Mutations in a minibinder against an Actinoalloteichus DUF4240 family protein

Our target is a DUF4240 family protein from Actinoalloteichus: MSRSIVVYLLAGWREDPFFYYPEQGERWYNHSIEEAGEDLQLPAGLVADLTAWDDEYQATYDPSGNRGLESGFSSPEVEEAWRERGKVLAARIKAESTVVASVDYQANGVIEEGSCVF

We start from this 71-residue minibinder: LSSAMLELYRMYNFFQRLLDQDEADKFSDDEYIDMQQRLAKVAAQPLTDEERARYDKVVAMFERVVAIRDQ

Backbone model:
């Protein structure tokens, strides 16, 4: 079986973090971690670890009140640890899937496209 | 897929979901600032005519979401 799927892993608040489907004309769709686990044939342990990673990012979203500015990681050290853990997970997606050609890891957007690719 | 086009798809999908689910009133100030920064990053790149058109559409969706939220 050839490895043909190009994956982008990119977390956003209240956004699904997987992007693949490069043959769609003008639009790419977000895929949930559950969908990605099925589509990319990821082991259940990796799916659980990706879920925990994204859950940690979503937990930084704190919209206290309509105009509150409460969101973010509790410290730069926690943010760096989260970002580095996602890098390990992106490498695991490439290593543990039989259908993934590459994974472009962008964390929450702070890593430029193409600079961290597996 | 270019870096600009991927980001424009991300923001389009986000705003379209808020509009489809009637959740524009839940668009937070943290998200507002985040989306402004993401749009600015896209606009800082040289854009093709197609990318510019999609950028303008995403800005219009952003403004619509904000307008609904602030009613």
């Amino acid at each position: 079986m050839s490895r043909s799927i190009v994956v982008y892993l990119l977390a956003g608040w209240r956004e699904d973090p997987f992007f693949y489907y490069p043959e769609q004309g003008e639009r790419w769709y977000n895929h949930s971690i559950e969908e990605a686990g099925e589509d990319l044939q990821l082991p259940a342990g990796l799916v659980a670890d990706l879920t925990a990673w994204d859950d940690e990012y979503q937990a930084t979203y704190d919209p206290s009140g309509n105009r509150g500015l409460e969101s973010g990681f509790s410290s730069p050290e926690v943010e760096e640890a989260w970002r580095e853990r996602g890098k390990v997970l992106a490498a695991r997606i490439k290593a543990e899937s039989t259908v993934v050609a590459s994974v472009d890891y962008q964390a929450n957007g702070v890593i430029e496209e193409g600079s961290c690719v597996f | 897929l270019s870096s600009a086009m991927l980001e424009l798809y991300r923001m389009y999908n986000f705003f379209q979901r808020l509009l489809d689910q009637d959740e524009a009133d839940k668009f937070s100030d943290d998200e507002y600032i985040d989306m402004q920064q993401r749009l600015a990053k896209v606009a800082a790149q040289p854009l093709t005519d197609e990318e510019r058109a999609r950028y303008d559409k995403v800005v219009a969706m952003f403004e619509r979401v904000v307008a609904i939220r602030d009613q």

Every structure and outcome here comes from a computed prediction rather than a measurement, and real binding may differ.

1. We begin with the starting design as our reference, and with N13F in the binder's first helix. Asn13 hydrogen-bonds to the target's Arg27 and Asn30 and to the backbone of its Trp28. The predicted outcome, compared with the reference, is a loss. The phenylalanine rests against target Trp28 and Tyr29, but its ring cannot replace the amide's hydrogen bonds, which probably matter more. We keep Asn13.

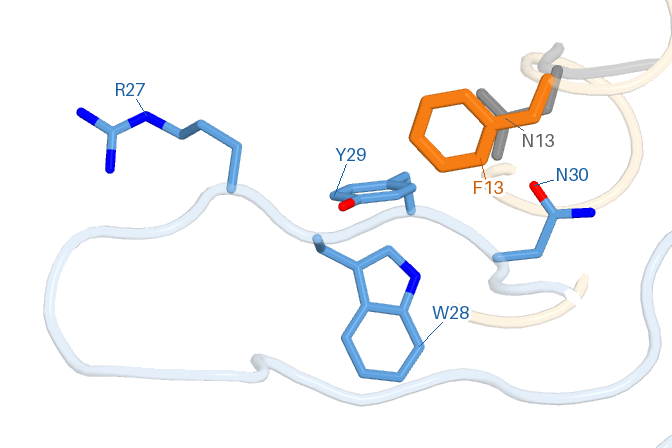
N13F, with the old side chain in gray, the new one in orange, and target Arg27, Trp28, Tyr29 and Asn30 in blue. These views use one predicted model apiece and draw its polar contacts as dashes; the text goes by what most predictions agree on, which may be fewer bonds.

2. Next door in the same helix is Y12E, where the tyrosine leans against the target's Arg27. With this mutation, the reference is predicted to be outperformed as a binder. Glu12 still lies against Arg27 and adds a salt bridge to it, so the likely benefit is charge pairing with the packing preserved. We carry Y12E forward in the new reference.

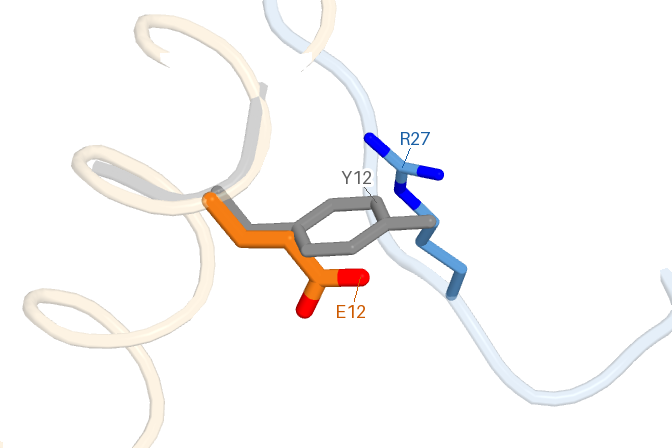
Y12E beside the target's Arg27.

3. S28D takes us to the loop between the first two helices, where Ser28 touches the target's Tyr61 and hydrogen-bonds to it. Put simply, the binder is expected to stick far less tightly. The variant cannot be placed on the target with confidence, so its contacts are unknown. Perhaps a spot that suits a small, neutral hydroxyl cannot accommodate a larger, charged carboxylate. Ser28 stays.

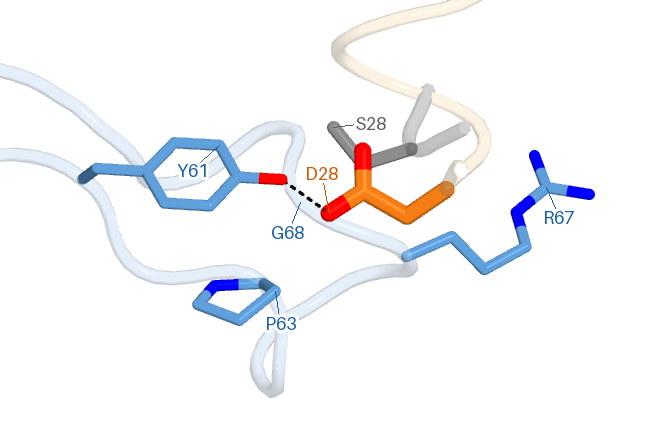
S28D with target Tyr61, Pro63, Arg67 and Gly68.

4. R64E reverses a charge in the third helix, where Arg64 has no lasting contact with the target. With it in place, computed binding is far weaker than for the reference. Glu64 has no lasting contact either, although the binder's Glu12 loses its packing against target Arg27. The contacts do not really explain so large a drop. We keep Arg64.

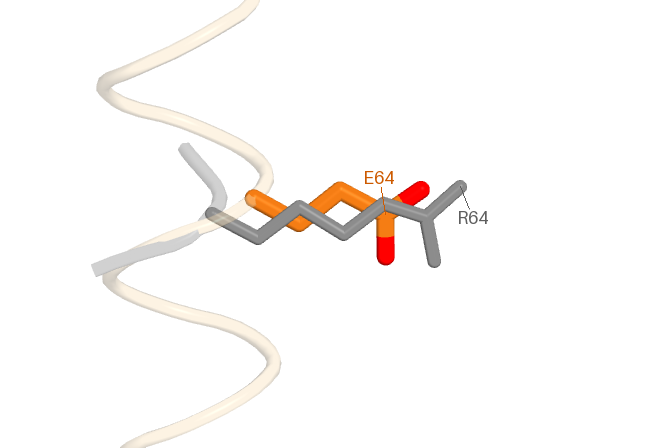
R64E, with no target residue near enough to draw.

5. We return to the first helix with E12S, replacing the glutamate that lies against target Arg27 and forms a salt bridge with it. Here we have a binder predicted to underperform the reference by a wide margin. Ser12 makes no steady contact, while elsewhere the binder's Lys41 gains a salt bridge to target Glu112. Serine, short and uncharged, presumably offers Arg27 neither packing nor an opposite charge. Glu12 remains.

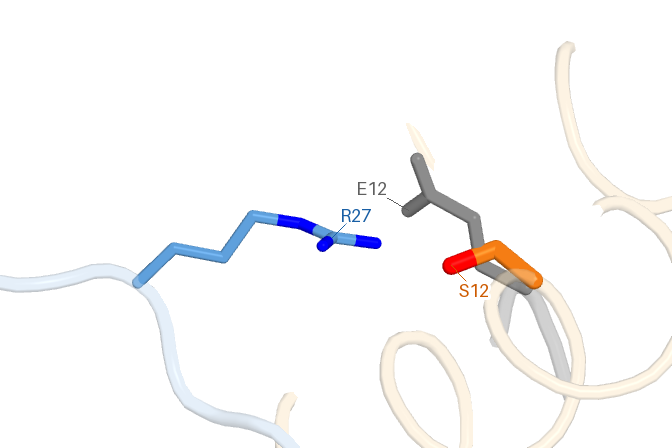
E12S beside the target's Arg27.

6. This step is E7F, also in the first helix, at a glutamate with no consistent partner on the target. Predicted affinity shows a steep decline from the reference. No reliable bound arrangement emerges, and the old contacts give us no explanation. A bulky ring might crowd the interface, but that is a guess. We retain Glu7.

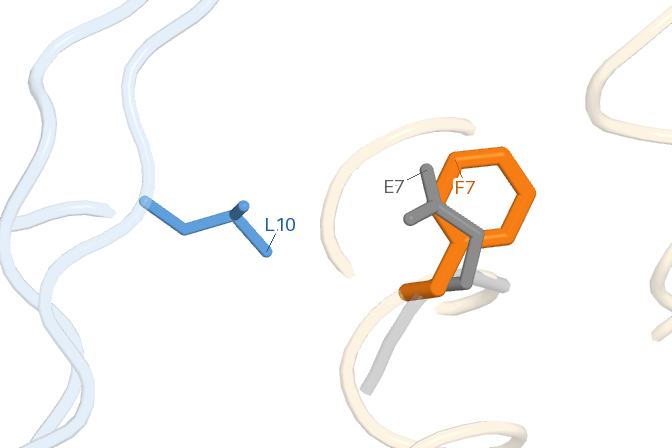
E7F, with the variant laid onto the reference's pose, near target Leu10.

7. N13L again replaces the asparagine that hydrogen-bonds to target Arg27, Asn30 and the Trp28 backbone. Against the reference, the modelled outcome is a large loss. The binder's position on the target becomes uncertain. Leucine is close to asparagine in size but, like phenylalanine, has no polar group, which suggests that this site needs hydrogen bonding. Asn13 stays.

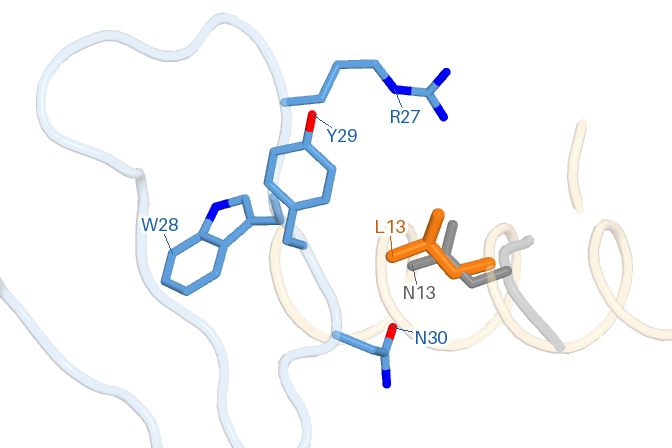
N13L among target Arg27, Trp28, Tyr29 and Asn30.

8. L6K changes a first-helix leucine that nestles against the target's Tyr8 and Phe19. If we make this mutation, the reference is expected to be much the better binder. The prediction gives no trustworthy placement for the variant. Those aromatic rings form a greasy patch, and burying a charged amine there would probably be costly. We keep Leu6.

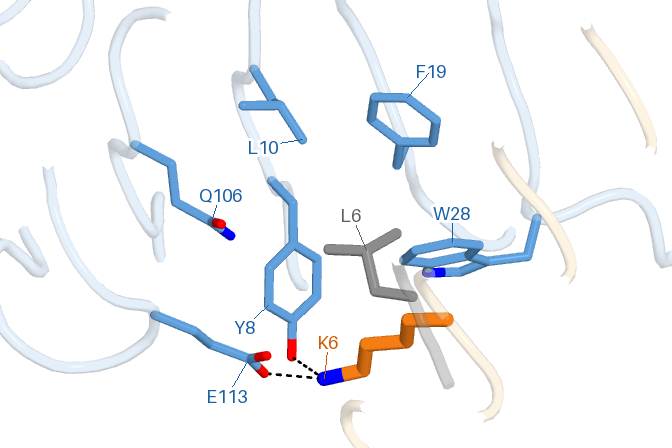
L6K with target Tyr8, Leu10, Phe19, Trp28, Gln106 and Glu113.

9. E23S lies in the loop after the first helix, where Glu23 only grazes the target's Arg14. In plain terms, the binder is predicted to hold on far less tightly. We get no dependable model of the complex. Longer-range attraction to Arg14 or the shape of the loop could be involved, but such a faint contact does not account for the result. Glu23 is retained.

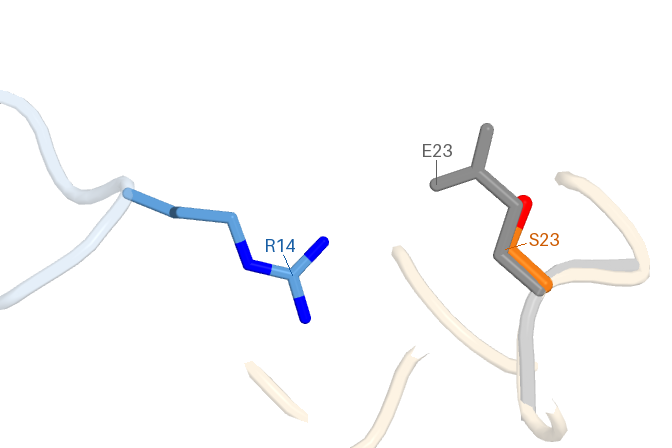
E23S, with the variant overlaid on the reference's pose, near target Arg14.

10. D30Y brings us to the second helix. Asp30 sits against the target's Trp13, Leu69 and Ser71, and hydrogen-bonds to both the side chain and the backbone of that serine. With tyrosine in place, modelled binding is much weaker than for the reference. How the variant would dock is unclear. A compact carboxylate can accept hydrogen bonds at close quarters, and a long aromatic side chain probably cannot reproduce that fit. Asp30 stays.

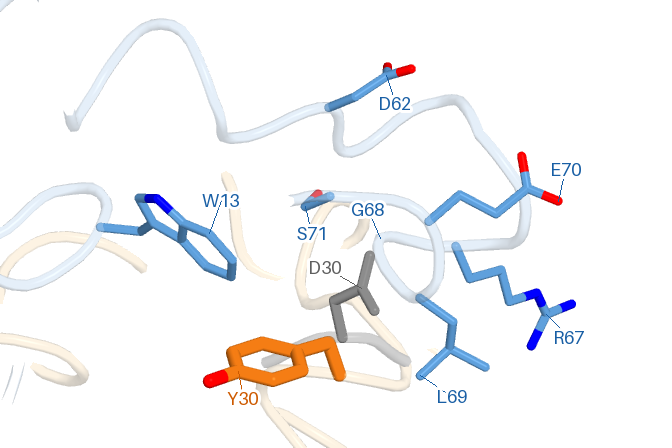
D30Y with target residues including Trp13, Leu69 and Ser71.

11. Back in the first helix, R17Q replaces an arginine that hydrogen-bonds to the backbone of target Arg14. The binder carrying it falls far short of the reference in predicted binding. Gln17 finds no steady partner. Meanwhile binder Leu6 picks up contact with target Leu10, and binder Glu12 stops packing against target Arg27. Glutamine can donate hydrogen bonds too, but it may lack the reach or the charge needed here. We keep Arg17.

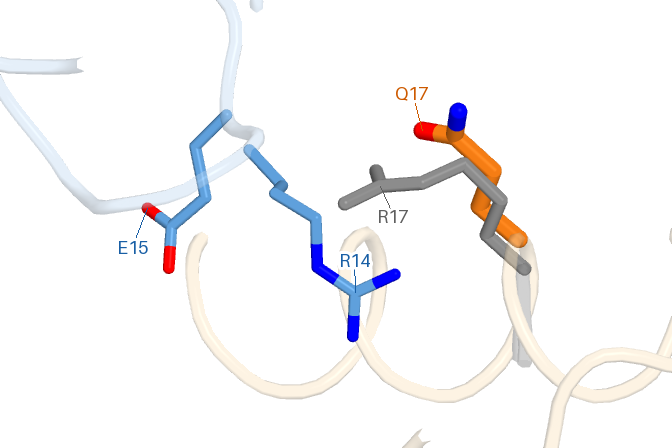
R17Q beside target Arg14 and Glu15.

12. R54L is in the third helix, where Arg54 makes no persistent contact with the target. Computed affinity shows no real departure from the reference. Leu54 also stays clear of the target, which probably explains the tolerance. Notice that binder Leu6 again gains target Leu10 and binder Glu12 again loses its packing against target Arg27, so those shifts alone are unlikely to explain the earlier drops. The reference is unchanged.

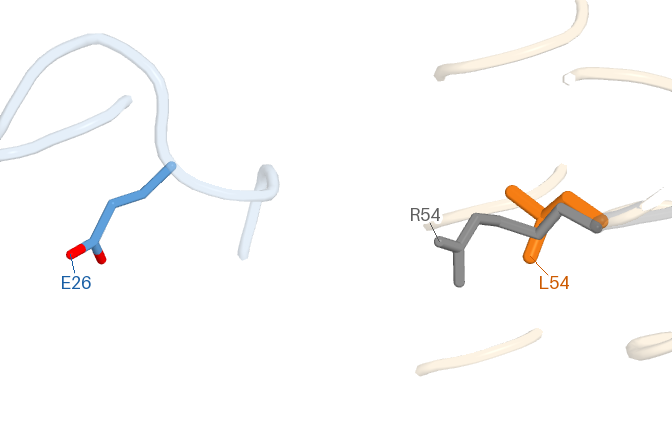
R54L with the target's Glu26.

13. K26T is in the loop between the first two helices, where the reference's Lys26 just brushes target Arg14 and Tyr61. The predicted outcome, relative to the reference, is a gain. Thr26 hydrogen-bonds to Arg14 through both its backbone and its side chain. A short hydroxyl-bearing residue seems well placed for this, and removing a positive charge beside an arginine may also help. K26T joins Y12E in the reference.

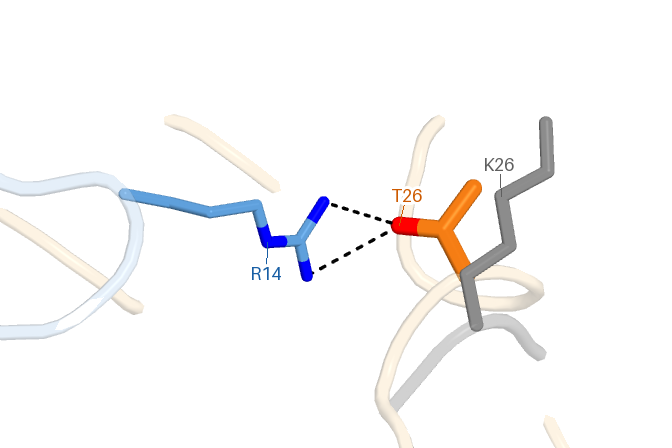
K26T beside the target's Arg14.

14. R10E reverses a charge in the first helix. The binder's Arg10 lies along target Leu10 and Phe19, hydrogen-bonds to the backbone of Ala11 and forms a salt bridge with Glu15. If this mutation goes ahead, the reference is predicted to be the better binder by far. Glu10 holds no steady contact, and the binder sits differently on the target. Glutamate cannot donate that hydrogen bond and probably repels Glu15. Arg10 stays.

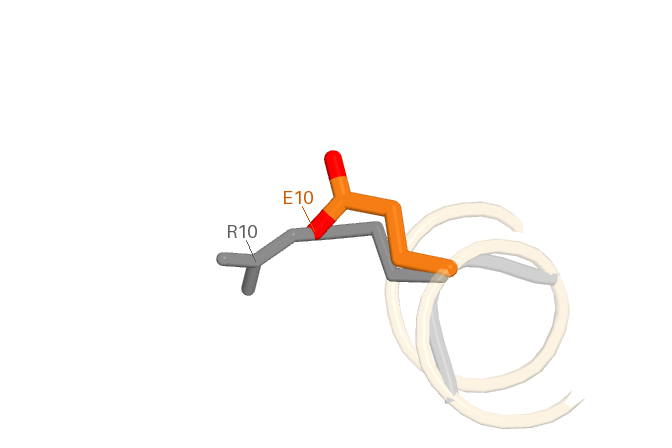
R10E, with the old binder laid onto the new pose and no target residue close enough to draw.

15. L1Y is at the binder's N-terminus, ahead of the first helix, where Leu1 rests on target Tyr8 and Trp28. Put simply, the binder is expected to stick about as well as before. Tyr1 only skims target Tyr8 and Glu113, while binder Leu6 gains contact with target Trp28, which may offset the lost packing. We leave Leu1 in the reference.

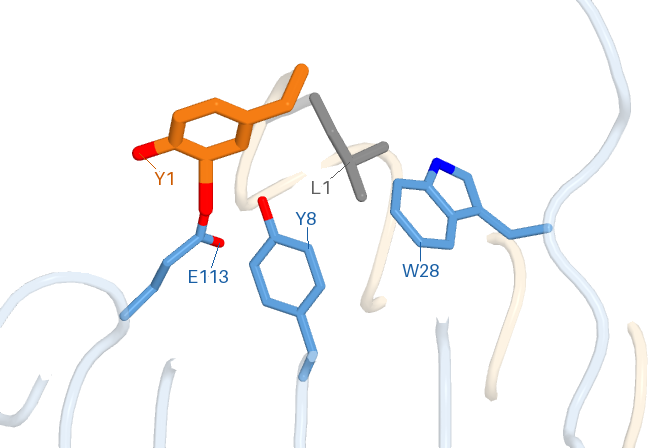
L1Y with target Tyr8, Trp28 and Glu113.

16. R10Y puts an aromatic ring in place of the arginine that engages target Leu10, Phe19, Glu15 and the Ala11 backbone. With it, predicted binding is far weaker than for the reference. Tyr10 fits against target Leu10, Gly12, Glu15 and Phe19, but without the hydrogen bond or salt bridge. Binder Arg17 now pairs with Glu15, while binder Arg38 trades its Glu15 salt bridge for a hydrogen bond to the backbone of target Asn108. Packing alone apparently cannot replace arginine's polar contacts, and we keep Arg10.

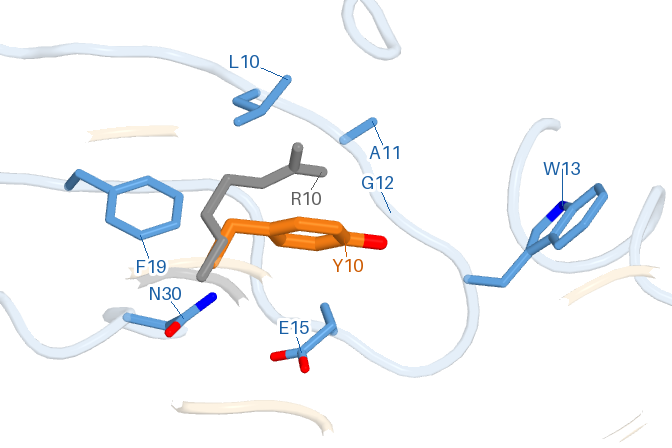
R10Y among target residues including Leu10, Ala11, Gly12, Glu15 and Phe19.

The best design in this series is Y12E+K26T, which has a confidently modelled interface and is predicted to bind far better than the start: LSSAMLELYRMENFFQRLLDQDEADTFSDDEYIDMQQRLAKVAAQPLTDEERARYDKVVAMFERVVAIRDQ

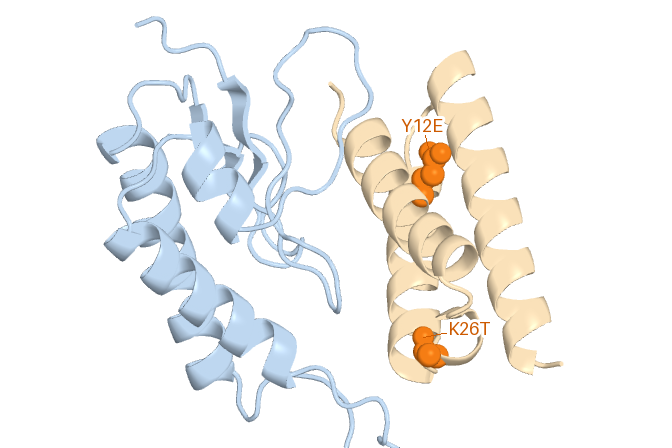
The whole final complex, with the target in pale blue, the binder in pale orange and the Y12E+K26T side chains as orange spheres.

So what does this target want from a binder? Along the first helix, the predictions favor a hydrophobic Leu6 against target Tyr8 and Phe19, and a long, positive Arg10 that reaches target Glu15 and the Ala11 backbone. They favor an acidic Glu12 opposite target Arg27, the amide of Asn13 for target Arg27, Trp28 and Asn30, and Arg17 for the backbone of target Arg14.

Beyond that helix, they favor compact polar side chains: Thr26 for target Arg14, Ser28 for target Tyr61 and Asp30 for target Ser71. The binder's Ser3, Tyr9, Phe14, Glu31, Arg38 and Lys41 also contact the target, but no step tests them. Positions 1 and 54 each tolerate the one substitution tried.

The predictions argue against trading hydrogen-bonding side chains for hydrophobic bulk at binder positions 10, 13 and 30, against lysine at 6 or an acid at 10 or 28, and against shorter, neutral residues at 12 and 17. They also favor keeping the binder's Glu7, Glu23 and Arg64, so a residue with little contact is not necessarily free to change.